A nanobody against a Roseibium ArsR family regulator

The target was a protein from Roseibium annotated as an ArsR family transcriptional regulator, and the sequence used may be one domain of it.

Target sequence: MDVSKTTVLFLCRDNALLGPLAEAYFNRQGGGLVRSFSAGVDPVDELDSNVTRLLCARGMSVDGLGPKSFEVFTMAHAPLPDRLIVLDGCFLPELPKPWQGEVPVHNWCVAAGVGYPRSYSAAAEYFRRIRNAVDRVLEPGPRETYPSTRVA

Starting nanobody (VHH): QVQLVESGGGLAKPGGSLRLSCVATGTVTRIAIGGWYRQAPGKDRELVAEIVAGRVISYADSVKGRFTISRDDAKNAVYLQMSDLKSEDTAVYYCNIFAFVRGGGSESIQTYWGQGTRVTVSS

Structure prediction before any mutation:
Amino acid sequence: MDVSKTTVLFLCRDNALLGPLAEAYFNRQGGGLVRSFSAGVDPVDELDSNVTRLLCARGMSVDGLGPKSFEVFTMAHAPLPDRLIVLDGCFLPELPKPWQGEVPVHNWCVAAGVGYPRSYSAAAEYFRRIRNAVDRVLEPGPRETYPSTRVA
Amino acid sequence: QVQLVESGGGLAKPGGSLRLSCVATGTVTRIAIGGWYRQAPGKDRELVAEIVAGRVISYADSVKGRFTISRDDAKNAVYLQMSDLKSEDTAVYYCNIFAFVRGGGSESIQTYWGQGTRVTVSS
């Protein structure tokens, strides 16, 4: 069977913290069934240092992560996202033309507002919320009594 | 292989109610995210409501308190109960799912759109 991967784009304001955490975790949990990227509405130059600490503590790489503009994904040869997930309530006043009419947008709101704290403990809590949201999407639908076992 | 069967649209009066249904057929094993979108004339398609497998629900601000999204996992169905309808709710409503699909002994995750069902609210 020819199976093409679904592409998910995580959006946040600066793509320094929330997006990279979501991108790394989603790709790990997806196990090759999906592909995700992250981008910012107003990206900064460098990853938040807590990204490396949080990912490495769980055996995940930071390779390929970095802040970038959502506009990278509107260019002619860019992968068209099948789905957008907004992490921090950032808002695009108008979707880019390539995405109009075809790309579902979800709002997970894992951090509050624009000035949310970026301490290690705050970032760890945001990452916990991200992991829970990703797991609810990517885990097989558990029966209430048998959530961890799959029948072969 | 997979089809979304949408129903429940039509004409309503202001203050009325409609219930939209979206049933995934074929090789869908479960729906991870179900959602309803709408597109009014001259506007972009917008999210109305979404529901995730863990029952996390989101609504557009314009429909909060009036619309209710739900799902029936046994039927692979997603529903939108629309109450207190207003003329600005007039649009084509589209079901969208992010779903696990099994075929040929392998599993994949795919996105499917319904063909749309028209809702018209007029006095």
């Amino acid at each position: 069977m020819d199976v093409s991967k679904t592409t998910v784009l995580f959006l946040c304001r600066d793509n320094a913290l929330l997006g990279p955490l979501a991108e790394a975790y989603f790709n790990r949990q997806g196990g090759g069934l999906v592909r995700s990227f992250s981008a910012g509405v107003d990206p900064v130059d460098e990853l938040d240092s807590n990204v490396t600490r949080l990912l490495c503590a769980r055996g995940m790489s930071v390779d390929g992560l970095g802040p970038k503009s959502f506009e990278v994904f509107t260019m002619a040869h860019a992968p068209l996202p099948d789905r957008l997930i907004v992490l921090d309530g950032c808002f695009l006043p108008e979707l880019p033309k390539p995405w109009q009419g075809e790309v579902p947008v979800h709002n997970w709101c894992v951090a509050a507002g624009v000035g949310y704290p970026r301490s290690y403990s705050a970032a760890a809590e945001y990452f916990r919320r991200i992991r829970n949201a990703v797991d609810r999407v990517l885990e097989p639908g558990p029966r209430e009594t048998y959530p961890s076992t799959r029948v072969a | 292989q997979v089809q979304l069967v949408e129903s429940g649209g039509g004409l309503a009066k202001p203050g009325g109610s409609l219930r939209l249904s979206c049933v995934a057929t074929g090789t869908v094993t479960r729906i991870a995210i179900g959602g309803w979108y709408r597109q009014a004339p001259g506007k972009d398609r917008e999210l109305v409501a979404e529901i995730v497998a863990g029952r996390v629900i989101s609504y557009a601000d314009s429909v909060k308190g009036r619309f209710t999204i739900s799902r029936d996992d046994a039927k692979n169905a997603v529903y939108l109960q629309m109450s207190d309808l207003k003329s600005e709710d007039t649009a084509v409503y589209y079901c969208n799912i992010f779903a696990f699909v099994r075929g040929g002994g392998s599993e994949s995750i795919q996105t499917y759109w319904g063909q749309g069902t028209r809702v018209t609210v007029s006095s």

The site combined target strand residues T6, V34, R83 and H106, the helical stretch from R136 to L138, and neighboring loops. The nanobody met it with all three CDRs and part of its framework. Numbering is sequential along each chain rather than by an antibody scheme.

All structures and binding outcomes here were computed, not measured. Each mutant was made from, and compared with, the current lead, initially the starting nanobody.

1. I97L+F100L was a poorer predicted binder. In CDR3, F100 had rested against target L138, while I97 only grazed target R83. The mutant could not be placed reliably on the target, and the two mutations' effects could not be separated.

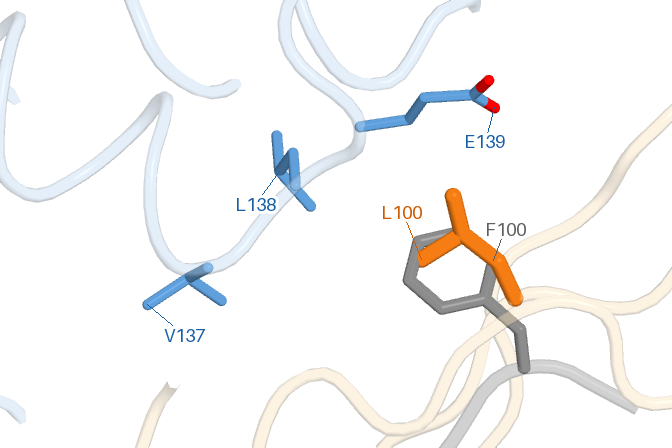
F100L near target V137, L138 and E139, with the old side chain in gray, the new one in orange and target residues in blue. Throughout, dashed lines are the polar contacts of just the one model drawn; only those that persist from model to model count as bonds in the text.

2. F98L+G104L left predicted affinity about the same and was not kept. In CDR3, the smaller L98 still met target T6 and R83 but lost V137, and binder position 104 made no lasting contact as either residue. The pose shifted and binder I109 and T111 gained backbone hydrogen bonds with target T6, which may have offset the loss.

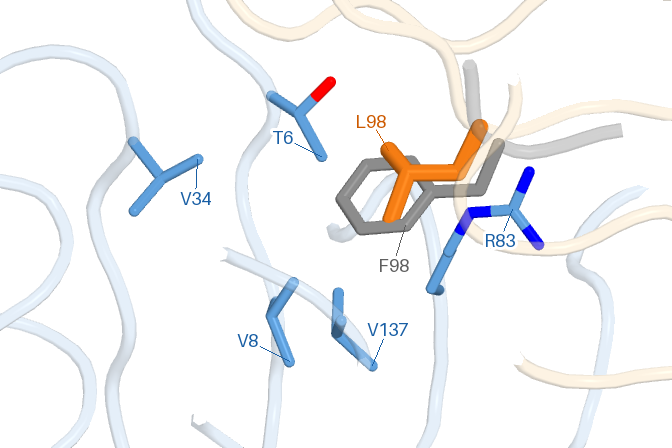
F98L among target T6, V8, V34, R83 and V137.

3. R30T was expected to reduce affinity sharply. In CDR1, R30 had hydrogen-bonded to the backbone of target E139 and lain against P140 and G141. The mutant had no dependable pose, but threonine was probably too short to do the same job.

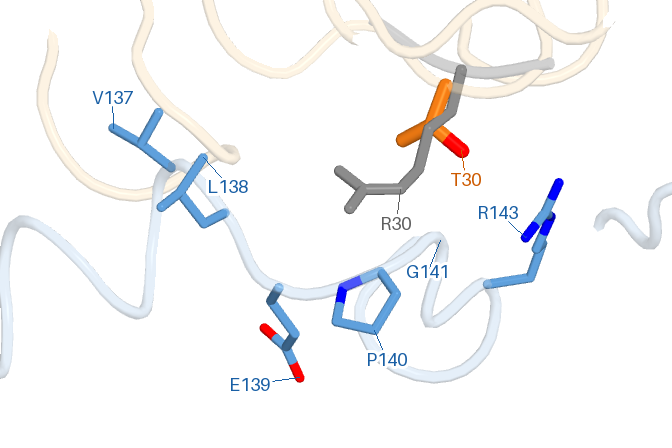
R30T beside the target stretch from V137 to G141.

4. A32L was less likely to bind, by the model. The methyl group of this CDR1 alanine had sat against target V137. The mutant's placement was uncertain, so crowding by the larger leucine was only a plausible explanation.

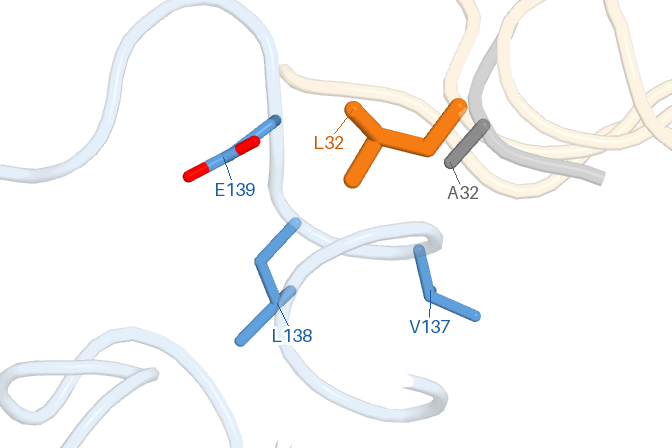
A32L near target V137, L138 and E139.

5. G104M made little difference to the modelled interaction. Neither glycine nor methionine at this CDR3 position touched the target steadily. Binder F100 picked up target L33 without evident benefit, and the starting nanobody remained the current lead.

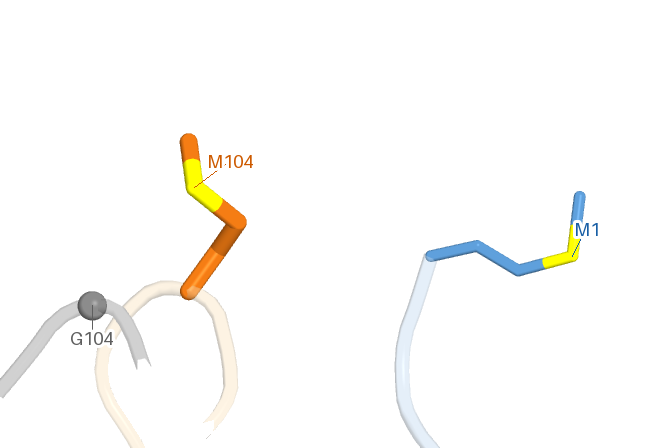
G104M with target M1.

6. N96K was a far poorer predicted binder. At the base of CDR3, N96 had hydrogen-bonded to target R83 and touched P104. No reliable complex emerged, though replacing a neutral hydrogen-bond partner with a positive charge next to an arginine was a likely cause.

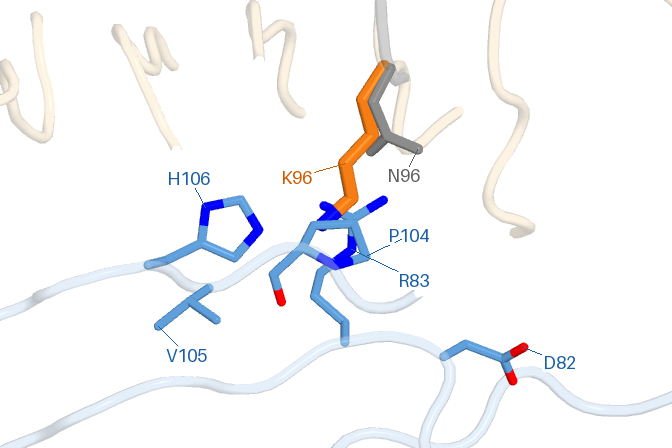
N96K, laid onto the earlier design's pose, near target D82, R83 and P104.

7. I109L strengthened the modelled interaction and became the current lead. In CDR3, isoleucine had touched target L33 and V34 and hydrogen-bonded through its backbone to T6, whereas leucine nestled against T6 and V34. Binder F100 gained target L33, and framework R45 lost its packing against target G101. Leucine branches farther from the backbone, a shape that may have fitted better here.

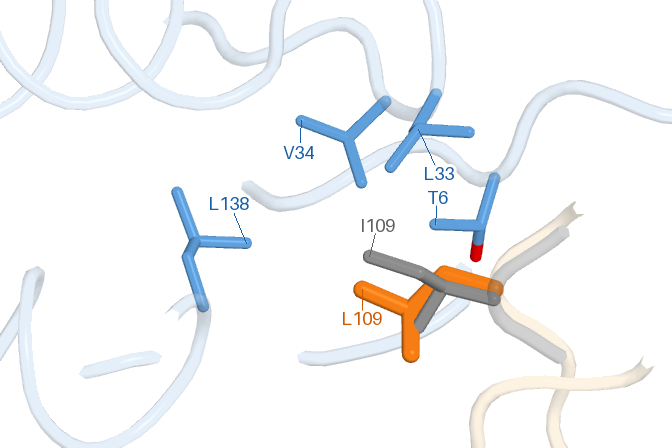
I109L among target T6, L33, V34 and L138.

8. V52L+F98Y made binding much less likely, by the model. V52 in CDR2 had only brushed target V137, while F98 had filled the space among target T6, V8, R83 and V137. The mutant had no trustworthy pose. Either a buried tyrosine hydroxyl or extra bulk at position 52 could have been responsible.

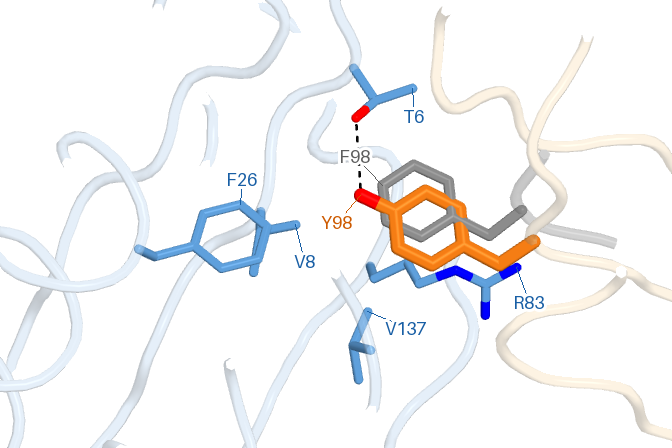
F98Y among target T6, V8, F26, R83 and V137.

9. F100L, this time alone, was expected to reduce affinity. The phenylalanine had bridged target L33 and L138, but leucine reached only L33. Binder L109 gained a backbone hydrogen bond with target L33, which apparently did not make up for the ring's wider hydrophobic coverage.

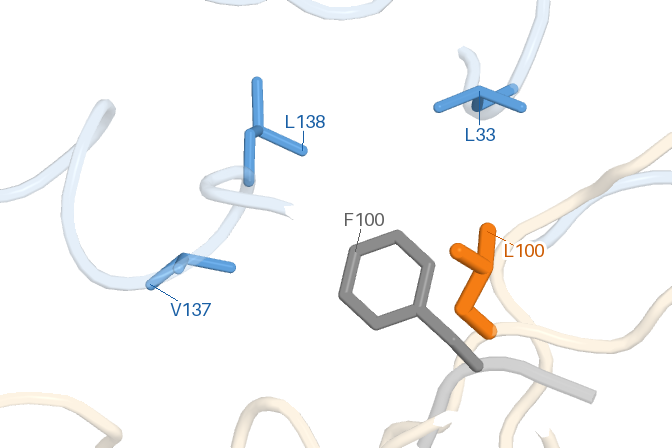
F100L near target L33, V137 and L138.

10. F98W was a better predicted binder and became the current lead. Tryptophan kept the contacts with target T6, V8, R83 and V137 and extended to F26 and I85, although binder L109 lost target V34. The larger ring system probably filled this mostly hydrophobic pocket more completely.

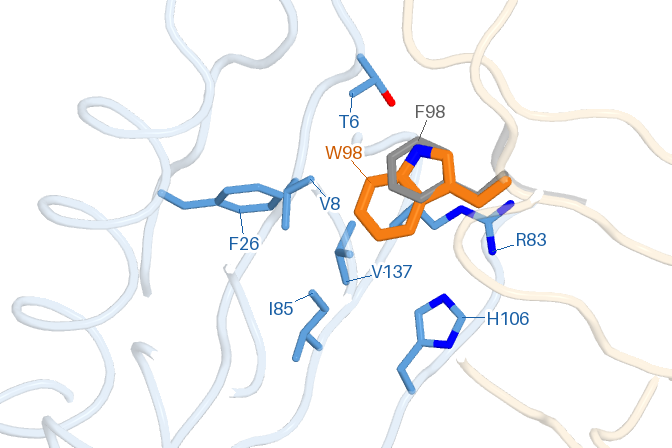
F98W among target T6, V8, F26, R83, I85 and V137.

11. I33L+G34A weakened the modelled interaction. In CDR1, isoleucine had spanned target H106 and V137, while leucine kept only H106. Binder position 34 stayed out of steady contact, and framework W113 gained a hydrogen bond to the backbone of target E102. Losing V137 may have mattered, but an effect of the alanine on the loop could not be excluded.

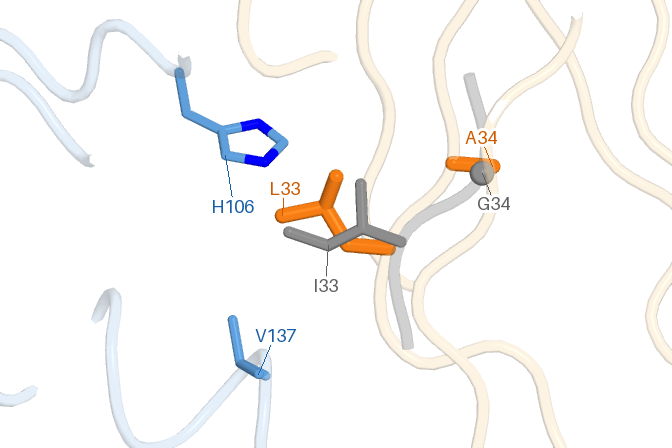
I33L+G34A near target H106 and V137.

12. W98L was expected to reduce affinity greatly. Leucine held target T6 and R83 but gave up V8, F26, I85 and V137, presumably leaving the pocket underfilled. Binder L109 traded its packing on target T6 for a backbone hydrogen bond, and T111 stopped packing against target R83. Leucine had been tolerated in mutant 2, but there it replaced the smaller phenylalanine, in a different background and a shifted pose.

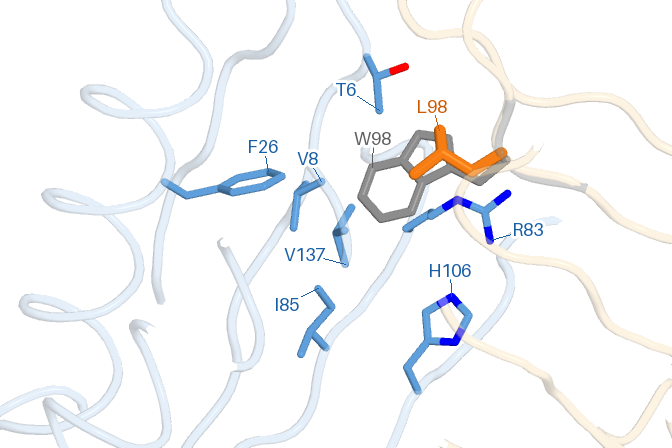
W98L among target T6, V8, F26, R83, I85 and V137.

13. R55F+L109F made the modelled interaction much weaker. In CDR2, R55 had sat close to the like-charged target R136, and F55 lay against that residue instead. F109 exchanged leucine's packing on target T6 for a backbone hydrogen bond and reached V34, V137 and L138. These contacts looked favorable and did not explain the drop, which could not be assigned to either mutation.

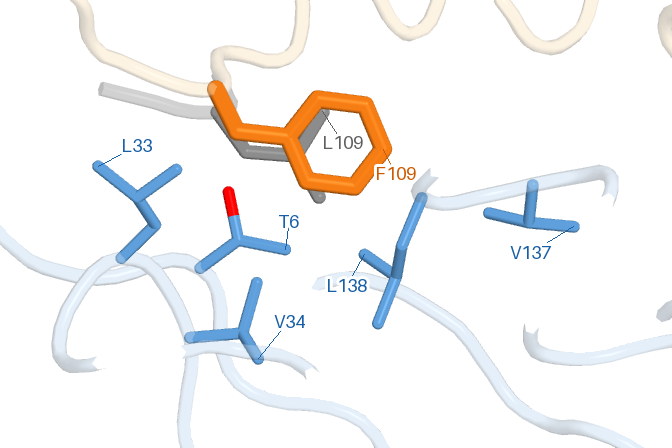
L109F among target T6, L33, V34, V137 and L138.

14. G54F left the likelihood of binding about the same, by the model, and was not kept. The new CDR2 ring, like the glycine, found no steady partner, although nearby binder V56 gained contact with target R136.

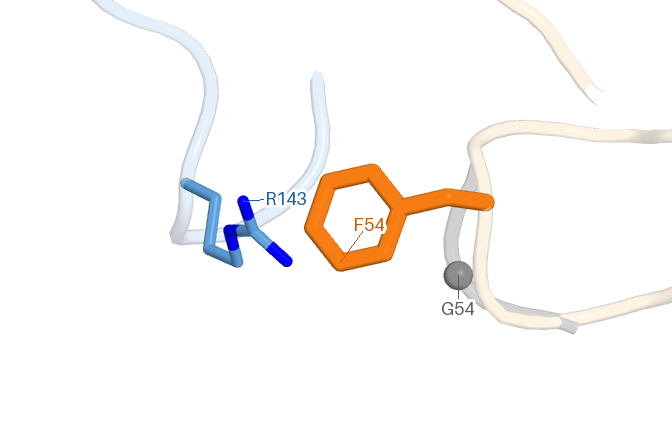
G54F with target R143.

15. A32K was a much poorer predicted binder, and its pose could not be established. Lysine put a long, charged side chain where alanine had met hydrophobic target V137. Together with A32L, this suggested little room at the position.

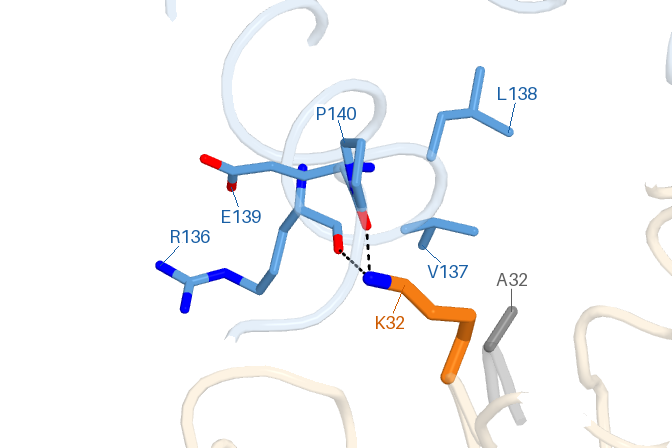
A32K beside the target stretch from R136 to P140.

16. R30L was expected to reduce affinity. Leucine kept the contact with target P140 but could not supply arginine's hydrogen bond, which in the current lead went to the backbone of target L138. Binder A53 and R55 gained contacts with target P140 and R136, respectively. As with R30T, the result pointed to a need for both reach and a hydrogen-bond donor.

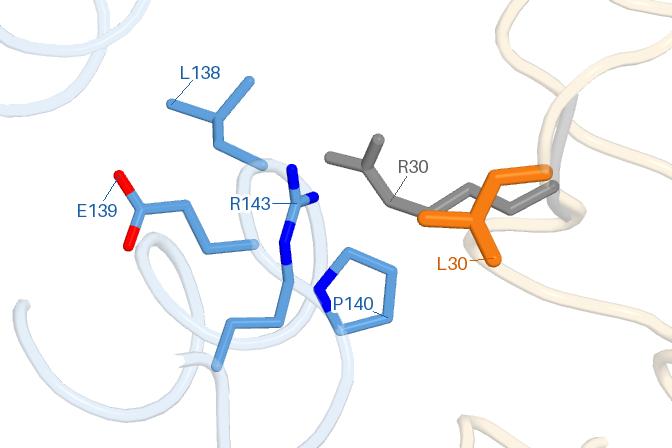
R30L near target L138, E139, P140 and R143.

17. N96M+E107I gave a weaker modelled interaction. Methionine touched target P104 but lost the hydrogen bond to R83, while CDR3 position 107 only skimmed target L33 before and after. Binder I97 and Q110 also lost hydrogen bonds, to target R83 and the S4 backbone, and T111 stopped packing against R83. Disruption around R83 would fit N96K too, although N96M was not tested alone.

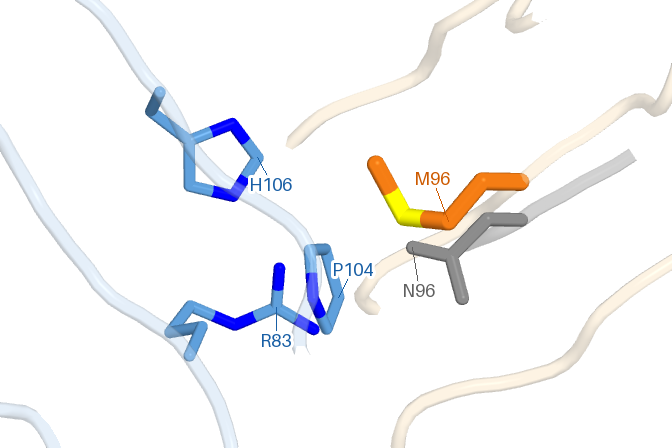
N96M near target R83, P104 and H106.

18. G54F+I97Y was expected to enhance affinity and became the current lead. The pose shifted, and F54 now lay against target R136 and P142, surfaces that suit an aromatic ring. Y97 kept the backbone hydrogen bond to target R83. Binder V56 gained target R136, W98 hydrogen-bonded to target T6, and R55 no longer sat close to R136, though T111 lost its packing against R83. Since G54F alone had been neutral, I97Y appeared necessary, perhaps by helping to reposition the nanobody, but it was never tried alone.

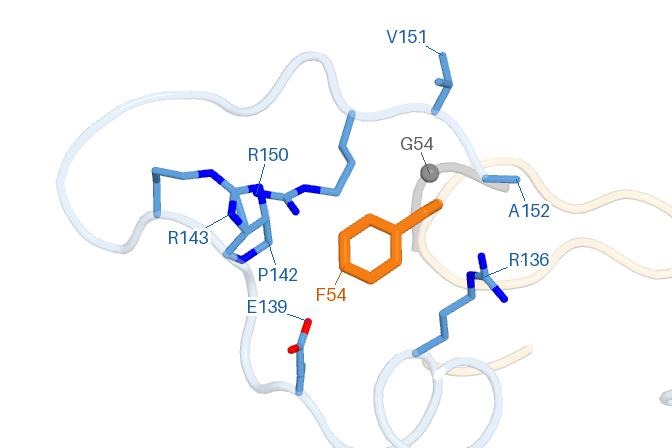
G54F near target R136, E139, P142 and R143.

The best design overall carried G54F+I97Y+F98W+I109L. It was a far better predicted binder than the starting nanobody, and its interface was modelled with confidence.

Final nanobody: QVQLVESGGGLAKPGGSLRLSCVATGTVTRIAIGGWYRQAPGKDRELVAEIVAFRVISYADSVKGRFTISRDDAKNAVYLQMSDLKSEDTAVYYCNYWAFVRGGGSESLQTYWGQGTRVTVSS

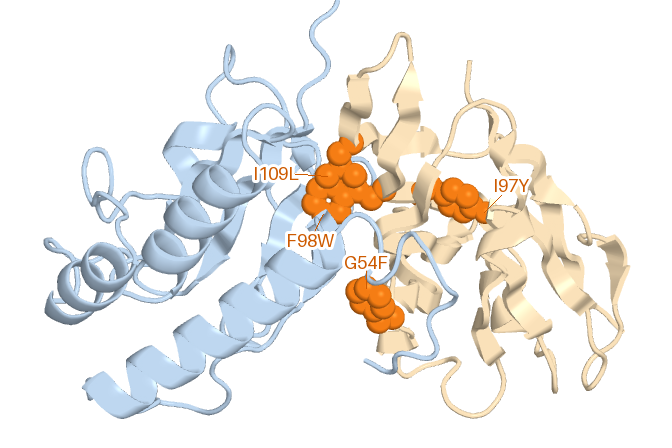
The final complex, with the target in pale blue, the binder in pale orange and side chains that differ from the start as orange spheres.

Against this target, the predictions favored hydrophobic packing around V137, flanked by hydrogen bonds. Tryptophan at binder position 98 best filled the pocket formed by target T6, V8, F26, R83 and V137. Around it, the models preferred leucine at 109 against target T6, phenylalanine at 100 against L138, and a small alanine at 32 against V137. The polar anchors were binder R30, reaching the backbone at the end of the target helix, and the neutral N96, paired with target R83. Binder F54 over target R136 and P142 was favored only in the company of Y97.

The predictions argued against enlarging binder position 32, shrinking W98 or F100, removing the long donor side chain at 30, and placing a positive charge at 96. I33L, V52L, F98Y, R55F, L109F and N96M fared poorly only as parts of pairs, so their individual effects remained uncertain. Larger hydrophobic side chains at binder position 104, which made no steady contact with the target, brought no predicted gain.